# Shaping a Minibinder Against an Hpt Domain

The target is an Hpt domain-containing protein from an Actinomycetes bacterium: MFIAQNKNATGGGDGAGPLENDLGPEVYRELLTDFLSHLTSQLAAIKDAAATGDVPAARRMAHQIKGTALSFGAVHLDELADRLLRLDPDEGELLRLCAGDVEEEVGQLQAD

The starting design is a 90-residue minibinder: MDRERREIFEEFERKARERGLGEGELFFQRLILKVLLRRIPRENLERFRDYVLETLEELAETFRELGEHPEYLPEVLRRFLRRMERRYGR

This is the structural model for those sequences.
Amino acid sequence: MFIAQNKNATGGGDGAGPLENDLGPEVYRELLTDFLSHLTSQLAAIKDAAATGDVPAARRMAHQIKGTALSFGAVHLDELADRLLRLDPDEGELLRLCAGDVEEEVGQLQAD
Amino acid sequence: MDRERREIFEEFERKARERGLGEGELFFQRLILKVLLRRIPRENLERFRDYVLETLEELAETFRELGEHPEYLPEVLRRFLRRMERRYGR
Repeated sequence: MFIAQNKNATGGGDGAGPLENDLGPEVYRELLTDFLSHLTSQLAAIKDAAATGDVPAARRMAHQIKGTALSFGAVHLDELADRLLRLDPDEGELLRLCAGDVEEEVGQLQAD
Repeated sequence: MDRERREIFEEFERKARERGLGEGELFFQRLILKVLLRRIPRENLERFRDYVLETLEELAETFRELGEHPEYLPEVLRRFLRRMERRYGR
């Protein structure tokens, strides 16, 4: 029963991060629920920032998102947060595009 | 969570805000505390509360560090869980 099958690195746990390996599936699911709920609030803040062109507000929220994304295995979300962090204050149009990408990714994570 | 655990949870959030923790750091505290409070037997809740109150500055620094280094979350949680087991038997 080797173990490729309980290999968390096999990708069988898409979105499985270090926390699931350390805590087991039941505790991880509780934390994941909290993470996704928090992410919904963070997404709303990013969308508000995009609507007003407020790049600094979006970057502050992206910093918070980046802080948790990898712990829950949300690698693509972490990449999107990095894109937001690289925005200059006068790049409101790029902010709107990135916010749409973040919204799509959050939806994918919640569907999982 | 029962009322006693909820009151402890809310008290610790207030104290963390008084020590200047922002929302990102408070998310880590809420997450960790939910796990720990679930595992502390009722008869040990007062002792746990006293322990946290005695260590508030150390805990605030830990959560500030998590805000800067979120990849530490699994290790930090593991350390708290081991410590709680040693002190309270789970």

The site lies on the target's helices. Binder helix 2 lays Phe27, Phe28, Leu31 and Val35 against a largely nonpolar surface that includes target Val27, Leu31, Phe35, Thr68 and Phe72. Beside it, binder Lys34 and Arg38 pair with target Asp34 and Glu30. Loop residue Pro70 meets target Gly67 and Ser71, while binder helix 4 covers target Pro18, Leu19, Asp22 and Leu23.

All structures and outcomes described here are computed, not measured. Each round mutates the working design, the best binder so far, and is judged against it.

## Helix 2 and the neighbouring helices

Round 1 makes Tyr51→His in helix 3, where the tyrosine has no steady contact with the target. If it is introduced, the predicted verdict for binding is essentially no change, and it is not kept. Histidine makes no steady contact either. Elsewhere, binder Glu68 gains a backbone hydrogen bond with target His63, and binder Leu73 loses target Leu19.

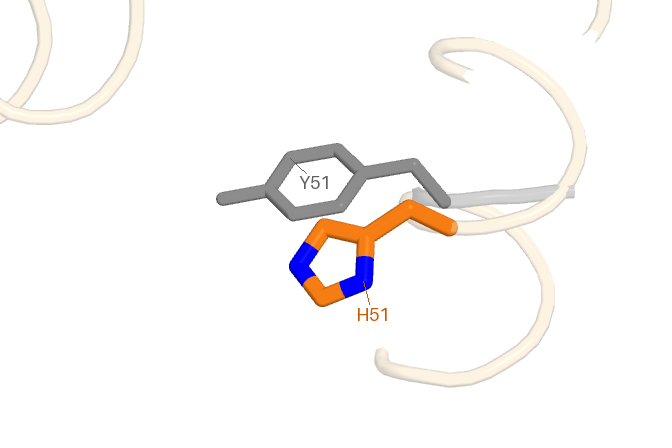
Tyr51→His, with the old side chain gray and the new one orange; target residues, blue in these close-ups, are too distant to appear. Only one of the repeated predictions is pictured each time, with dashes for its possible hydrogen bonds; some don't hold up in repeat predictions, and the text doesn't count them.

Round 2 makes Leu31→Arg, replacing a leucine that rests against target Leu31 and Phe72. The predicted consequence for complex formation is a large loss, and leucine stays. No reliable binding arrangement emerges, probably because a long, charged side chain is costly to bury among nonpolar residues.

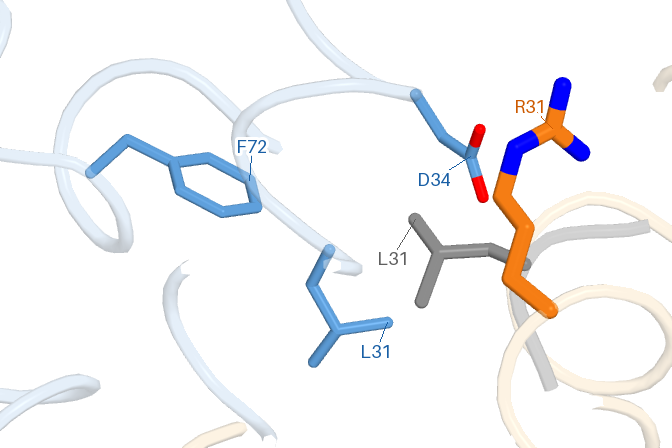
Leu31→Arg beside target Leu31, Asp34 and Phe72.

Round 3 makes Met84→Leu in helix 4, at a position without lasting target contact. With this mutation present, the binder's grip is predicted to hold about steady, and methionine stays. Leucine also remains off the interface, and small contact changes elsewhere bring no net benefit.

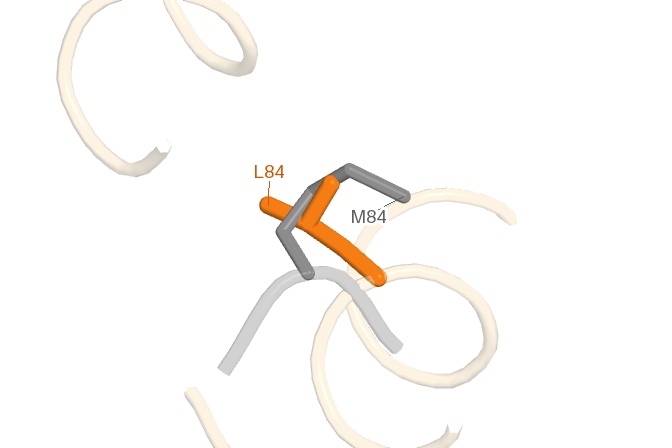
Met84→Leu, with no target residue near enough to draw.

Round 4 makes Phe27→Val, removing a ring that lies against target Phe35, His38 and Thr68. The predicted verdict is impairment, and the mutation is dropped. The variant's placement is uncertain; valine is nonpolar but probably too short to span this surface.

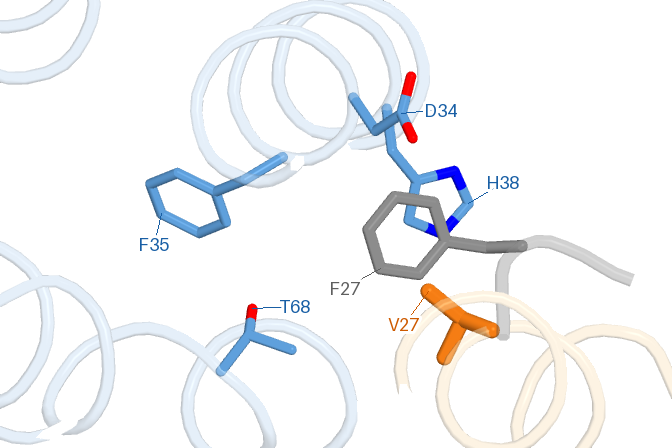
Phe27→Val near target Asp34, Phe35, His38 and Thr68.

Round 5 combines Phe27→Glu, at the same ring, with Arg30→Val, where the arginine has no steady target contact. The computed consequence is a large loss, and neither is kept. No convincing complex forms. The lost ring is the natural suspect, but this pair cannot separate the two effects.

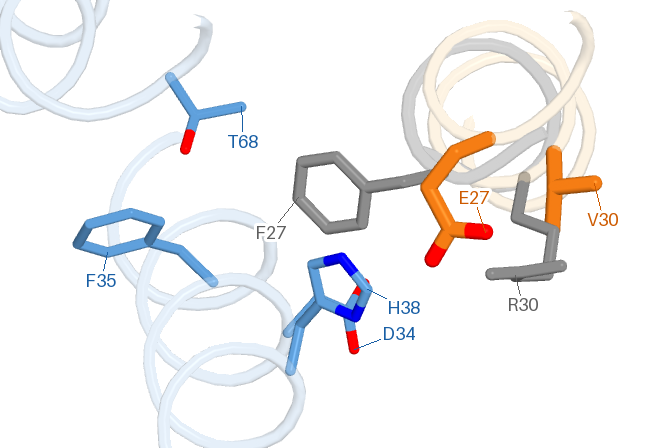
Phe27→Glu and Arg30→Val, laid onto the earlier pose near target Asp34, Phe35, His38 and Thr68.

Round 6 makes Phe27→Glu alone. The binder's hold is predicted to loosen sharply, so phenylalanine stays. Again there is no dependable pose, showing that this mutation suffices for the damage. Glutamate gives up the ring's packing as valine does, and may also be repelled by nearby target Asp34.

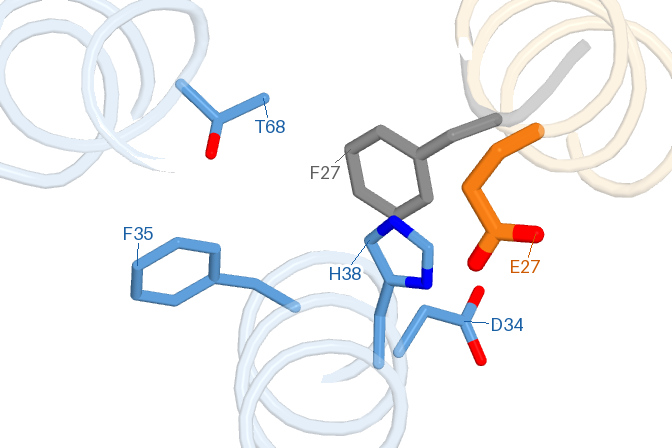
Phe27→Glu, laid onto the earlier pose near target Asp34, Phe35, His38 and Thr68.

Round 7 makes Lys34→Arg, where the lysine both leans on target Asp34 and forms a salt bridge with it. The predicted verdict is impairment, and lysine stays. The complex cannot be placed with confidence. Since the charge is preserved, arginine's broader tip may be the difficulty.

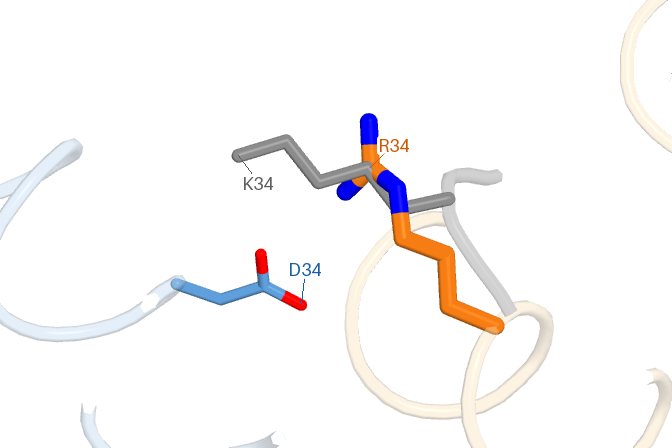
Lys34→Arg beside target Asp34.

## Around the loop between helices 3 and 4

Round 8 makes Gly67→Tyr in helix 3, where the glycine only grazes target His63. The predicted consequence is a gain, and the variant becomes the working design. Tyrosine lies against target Gln64 and makes a backbone hydrogen bond with it, plausibly extending the interface where glycine offered no side chain.

The surrounding contacts adjust too. Binder Pro70 reaches target Gln64, binder Glu68 makes a backbone hydrogen bond with target His63, and binder Leu31 touches target Asp34. Binder Phe27 and Lys34 give up their packing against target Thr68 and Asp34, respectively.

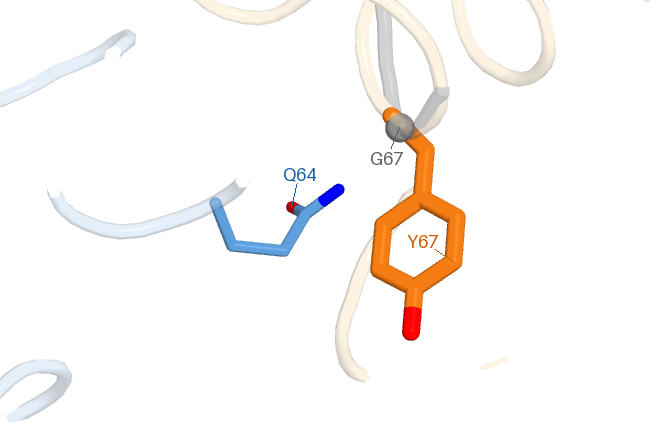
Gly67→Tyr beside target Gln64, with the old binder laid onto the new pose.

Round 9 combines Val35→Ile in helix 2 with Glu71→Asp in the loop. The valine now sits against target Leu23 and Leu31, while the glutamate brushes target Gly67. Together they are predicted to loosen the hold greatly, and both are discarded. No reliable pose results. Isoleucine's extra carbon could crowd a snug contact, though this round cannot assign the blame.

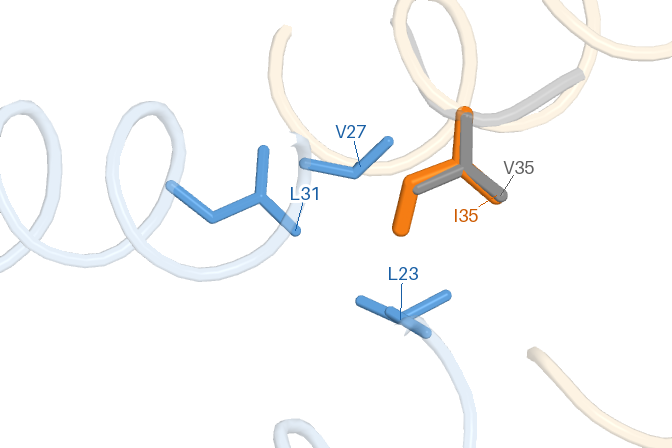
Val35→Ile, laid onto the earlier pose near target Leu23, Val27 and Leu31.

Round 10 makes Pro74→Val in helix 4, where the proline touches target Pro18 and Ser71. The predicted verdict is improvement, and the mutation is carried forward. Valine keeps both partners and adds target Leu19. Its branched side chain probably covers this nonpolar patch better, and restoring a backbone NH may steady the helix.

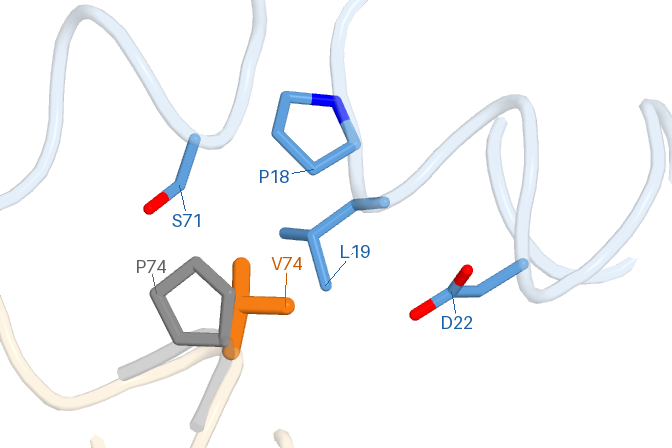
Pro74→Val near target Pro18, Leu19, Asp22 and Ser71.

Round 11 makes Thr62→Val in helix 3, where the threonine has no regular partner on the target. The predicted consequence is no real difference, and threonine stays. Valine is similar in shape and likewise makes no steady contact.

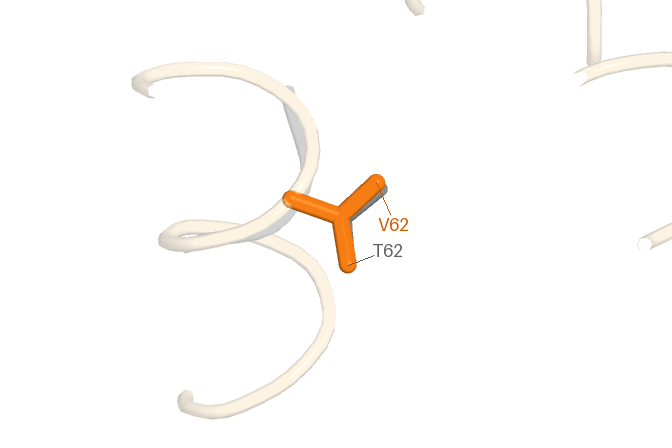
Thr62→Val, with no target residue close enough to show.

## The nonpolar centre and its borders

Round 12 makes Leu31→Phe, replacing the leucine now nestled against target Leu31, Asp34 and Phe72. The hold is predicted to loosen greatly, and the mutation is rejected. The ring touches target Leu31, Thr68 and Phe72, but the whole binder shifts. Despite new contacts with target Thr68 and His63, binder Phe27 loses target Phe35, binder Val35 loses target Leu23, and binder Tyr67 loses its hydrogen bond with target Gln64. Taken with the arginine result, this suggests that size matters here as well as nonpolar character.

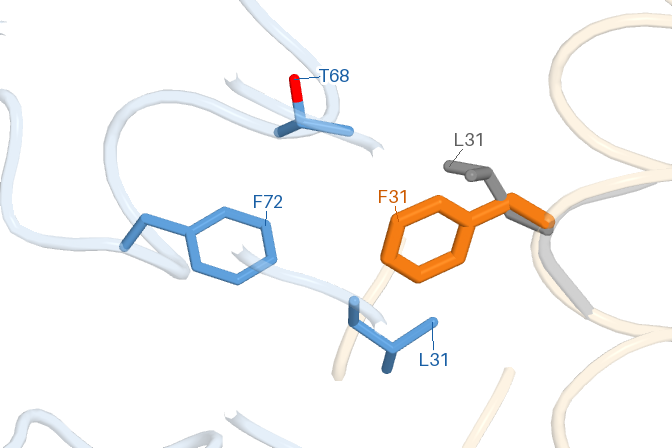
Leu31→Phe near target Leu31, Thr68 and Phe72, with the old binder laid onto the new pose.

Round 13 combines Tyr51→His, still away from the target, with Leu77→Met in helix 4, where the leucine contacts target Leu23. The predicted verdict is improvement, and both enter the working design. His51 makes no steady contact, and Met77 only skims target Leu19 and Leu31, so the contacts do not explain the gain. Round 1 hints that methionine contributes, but it is never tested alone.

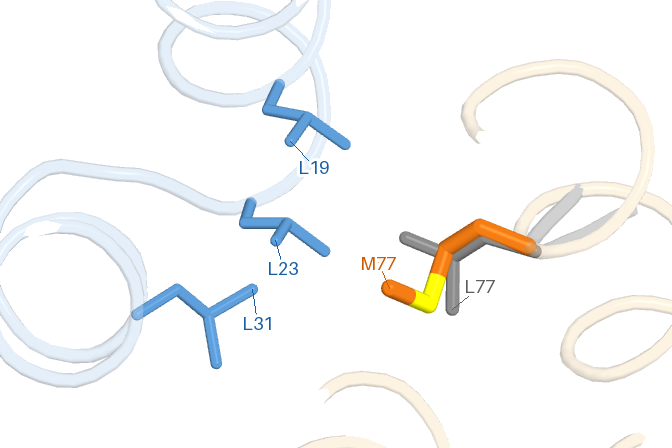
Leu77→Met near target Leu19, Leu23 and Leu31.

Round 14 makes Glu71→Asp alone, shortening the residue that brushes target Gly67. The computed consequence is little difference, and glutamate stays. Aspartate forms a hydrogen bond between its own backbone and that of target Gly67, without evident benefit. This points to Val35→Ile as the likelier problem in round 9, although the working design has since changed.

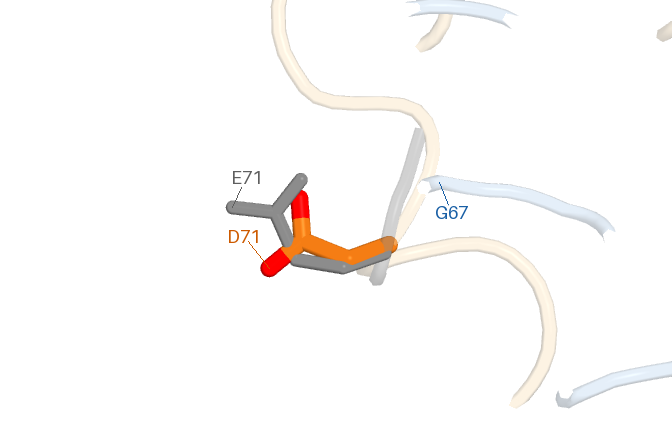
Glu71→Asp beside target Gly67.

## Side chains facing target Gln64, Leu31 and Glu30

Round 15 makes Tyr67→Leu, replacing the ring that rests on target Gln64 at a position also hydrogen-bonded to it. The hold is predicted to loosen, and tyrosine stays. Leucine still touches target Gln64, but the hydrogen bond disappears, suggesting that packing alone is not enough.

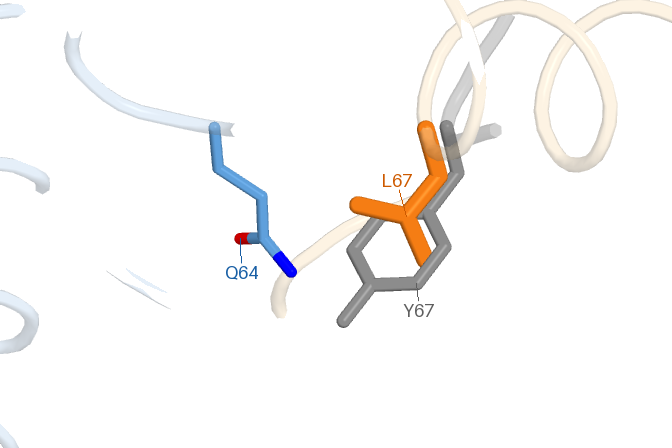
Tyr67→Leu beside target Gln64.

Round 16 makes Leu31→Gln, again altering the contact with target Leu31, Asp34 and Phe72. The predicted verdict is severe impairment, and leucine is retained. No trustworthy pose is found. Glutamine is near leucine in size, but its amide probably lacks partners in this nonpolar setting.

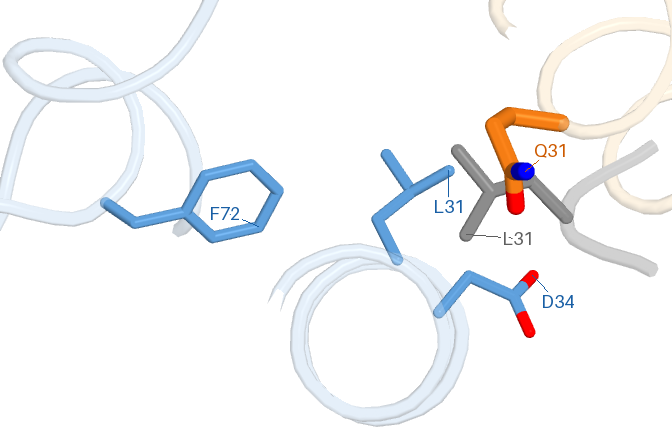
Leu31→Gln near target Leu31, Asp34 and Phe72.

Round 17 makes Arg38→His in helix 2, where the arginine forms a salt bridge with target Glu30. The predicted consequence is a gain, and histidine joins the working design. It hydrogen-bonds to target Glu30 and lies against both that residue and target Val27. A compact ring offering polar and packing contacts appears to suit this border better than a long, flexible cation.

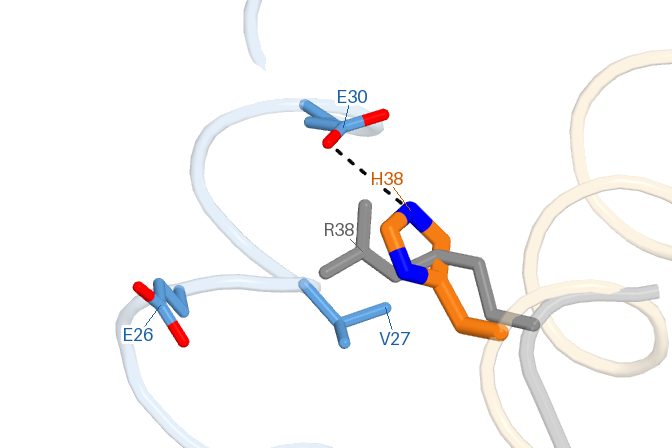
Arg38→His near target Glu26, Val27 and Glu30.

Round 18 makes Tyr67→His, again replacing the ring against target Gln64. The binder's grip is predicted to hold about steady, and tyrosine stays. Histidine loses the packing but preserves the backbone hydrogen bond, the reverse of leucine. That bond therefore seems the more valuable interaction.

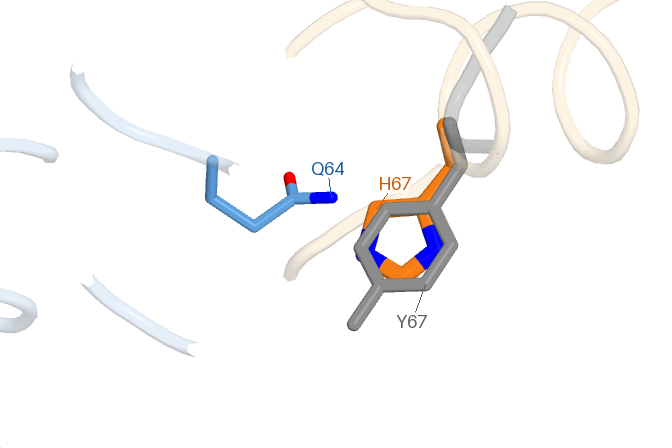
Tyr67→His beside target Gln64.

Round 19 makes Pro70→Ile in the loop, where the proline sits against target Gln64 and Gly67. The predicted verdict is severe impairment, and proline stays. The variant has no well-defined placement. Proline may fix the loop's shape while fitting a close approach too tight for isoleucine.

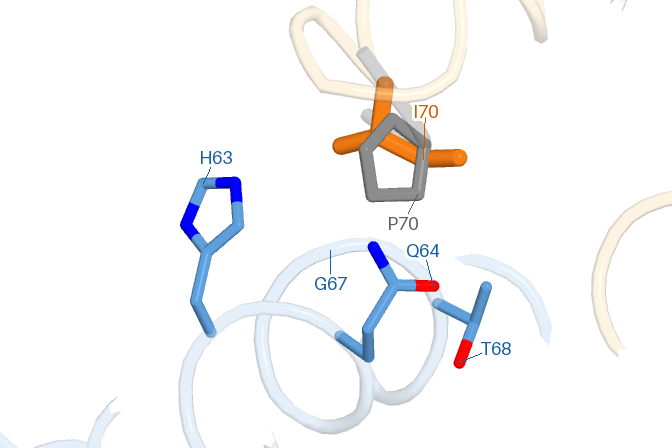
Pro70→Ile, laid onto the earlier pose near target His63, Gln64, Gly67 and Thr68.

## What the target wants from a binder

The best design is the one from round 17, carrying Arg38→His, Tyr51→His, Gly67→Tyr, Pro74→Val and Leu77→Met. It is predicted to bind far better than the start, with a confidently modelled interface.

Its sequence is: MDRERREIFEEFERKARERGLGEGELFFQRLILKVLLHRIPRENLERFRDHVLETLEELAETFRELYEHPEYLVEVMRRFLRRMERRYGR

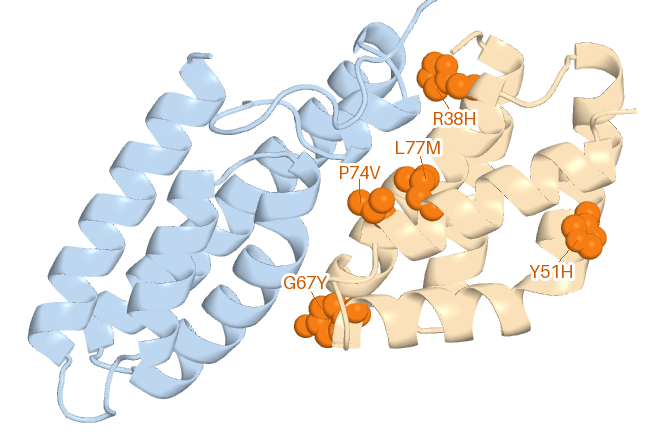
The final complex, with the target pale blue, the binder pale orange and the side chains that differ from the start as orange spheres.

The predictions favor a closely fitted nonpolar centre on binder helix 2. Phe27 supplies a large ring against target Phe35 and His38, Leu31 fits target Leu31 and Phe72, and Val35 meets target Leu23 and Leu31. Along the acidic border, they favor lysine at binder position 34 to pair with target Asp34, and histidine at 38 to engage target Val27 and Glu30.

Farther along the binder, they favor tyrosine or histidine at 67 for the hydrogen bond with target Gln64, proline at 70 against target Gly67, and valine at 74 over target Pro18 and Leu19. Binder Phe28 on target Thr68 and the salt bridge from binder Arg78 to target Asp22 persist but are untested.

The changes to avoid in the binder are a small or acidic residue at 27, a polar, charged or bulkier one at 31, arginine at 34, leucine at 67, isoleucine at 70 and probably isoleucine at 35. Single mutations away from the interface make little predicted difference.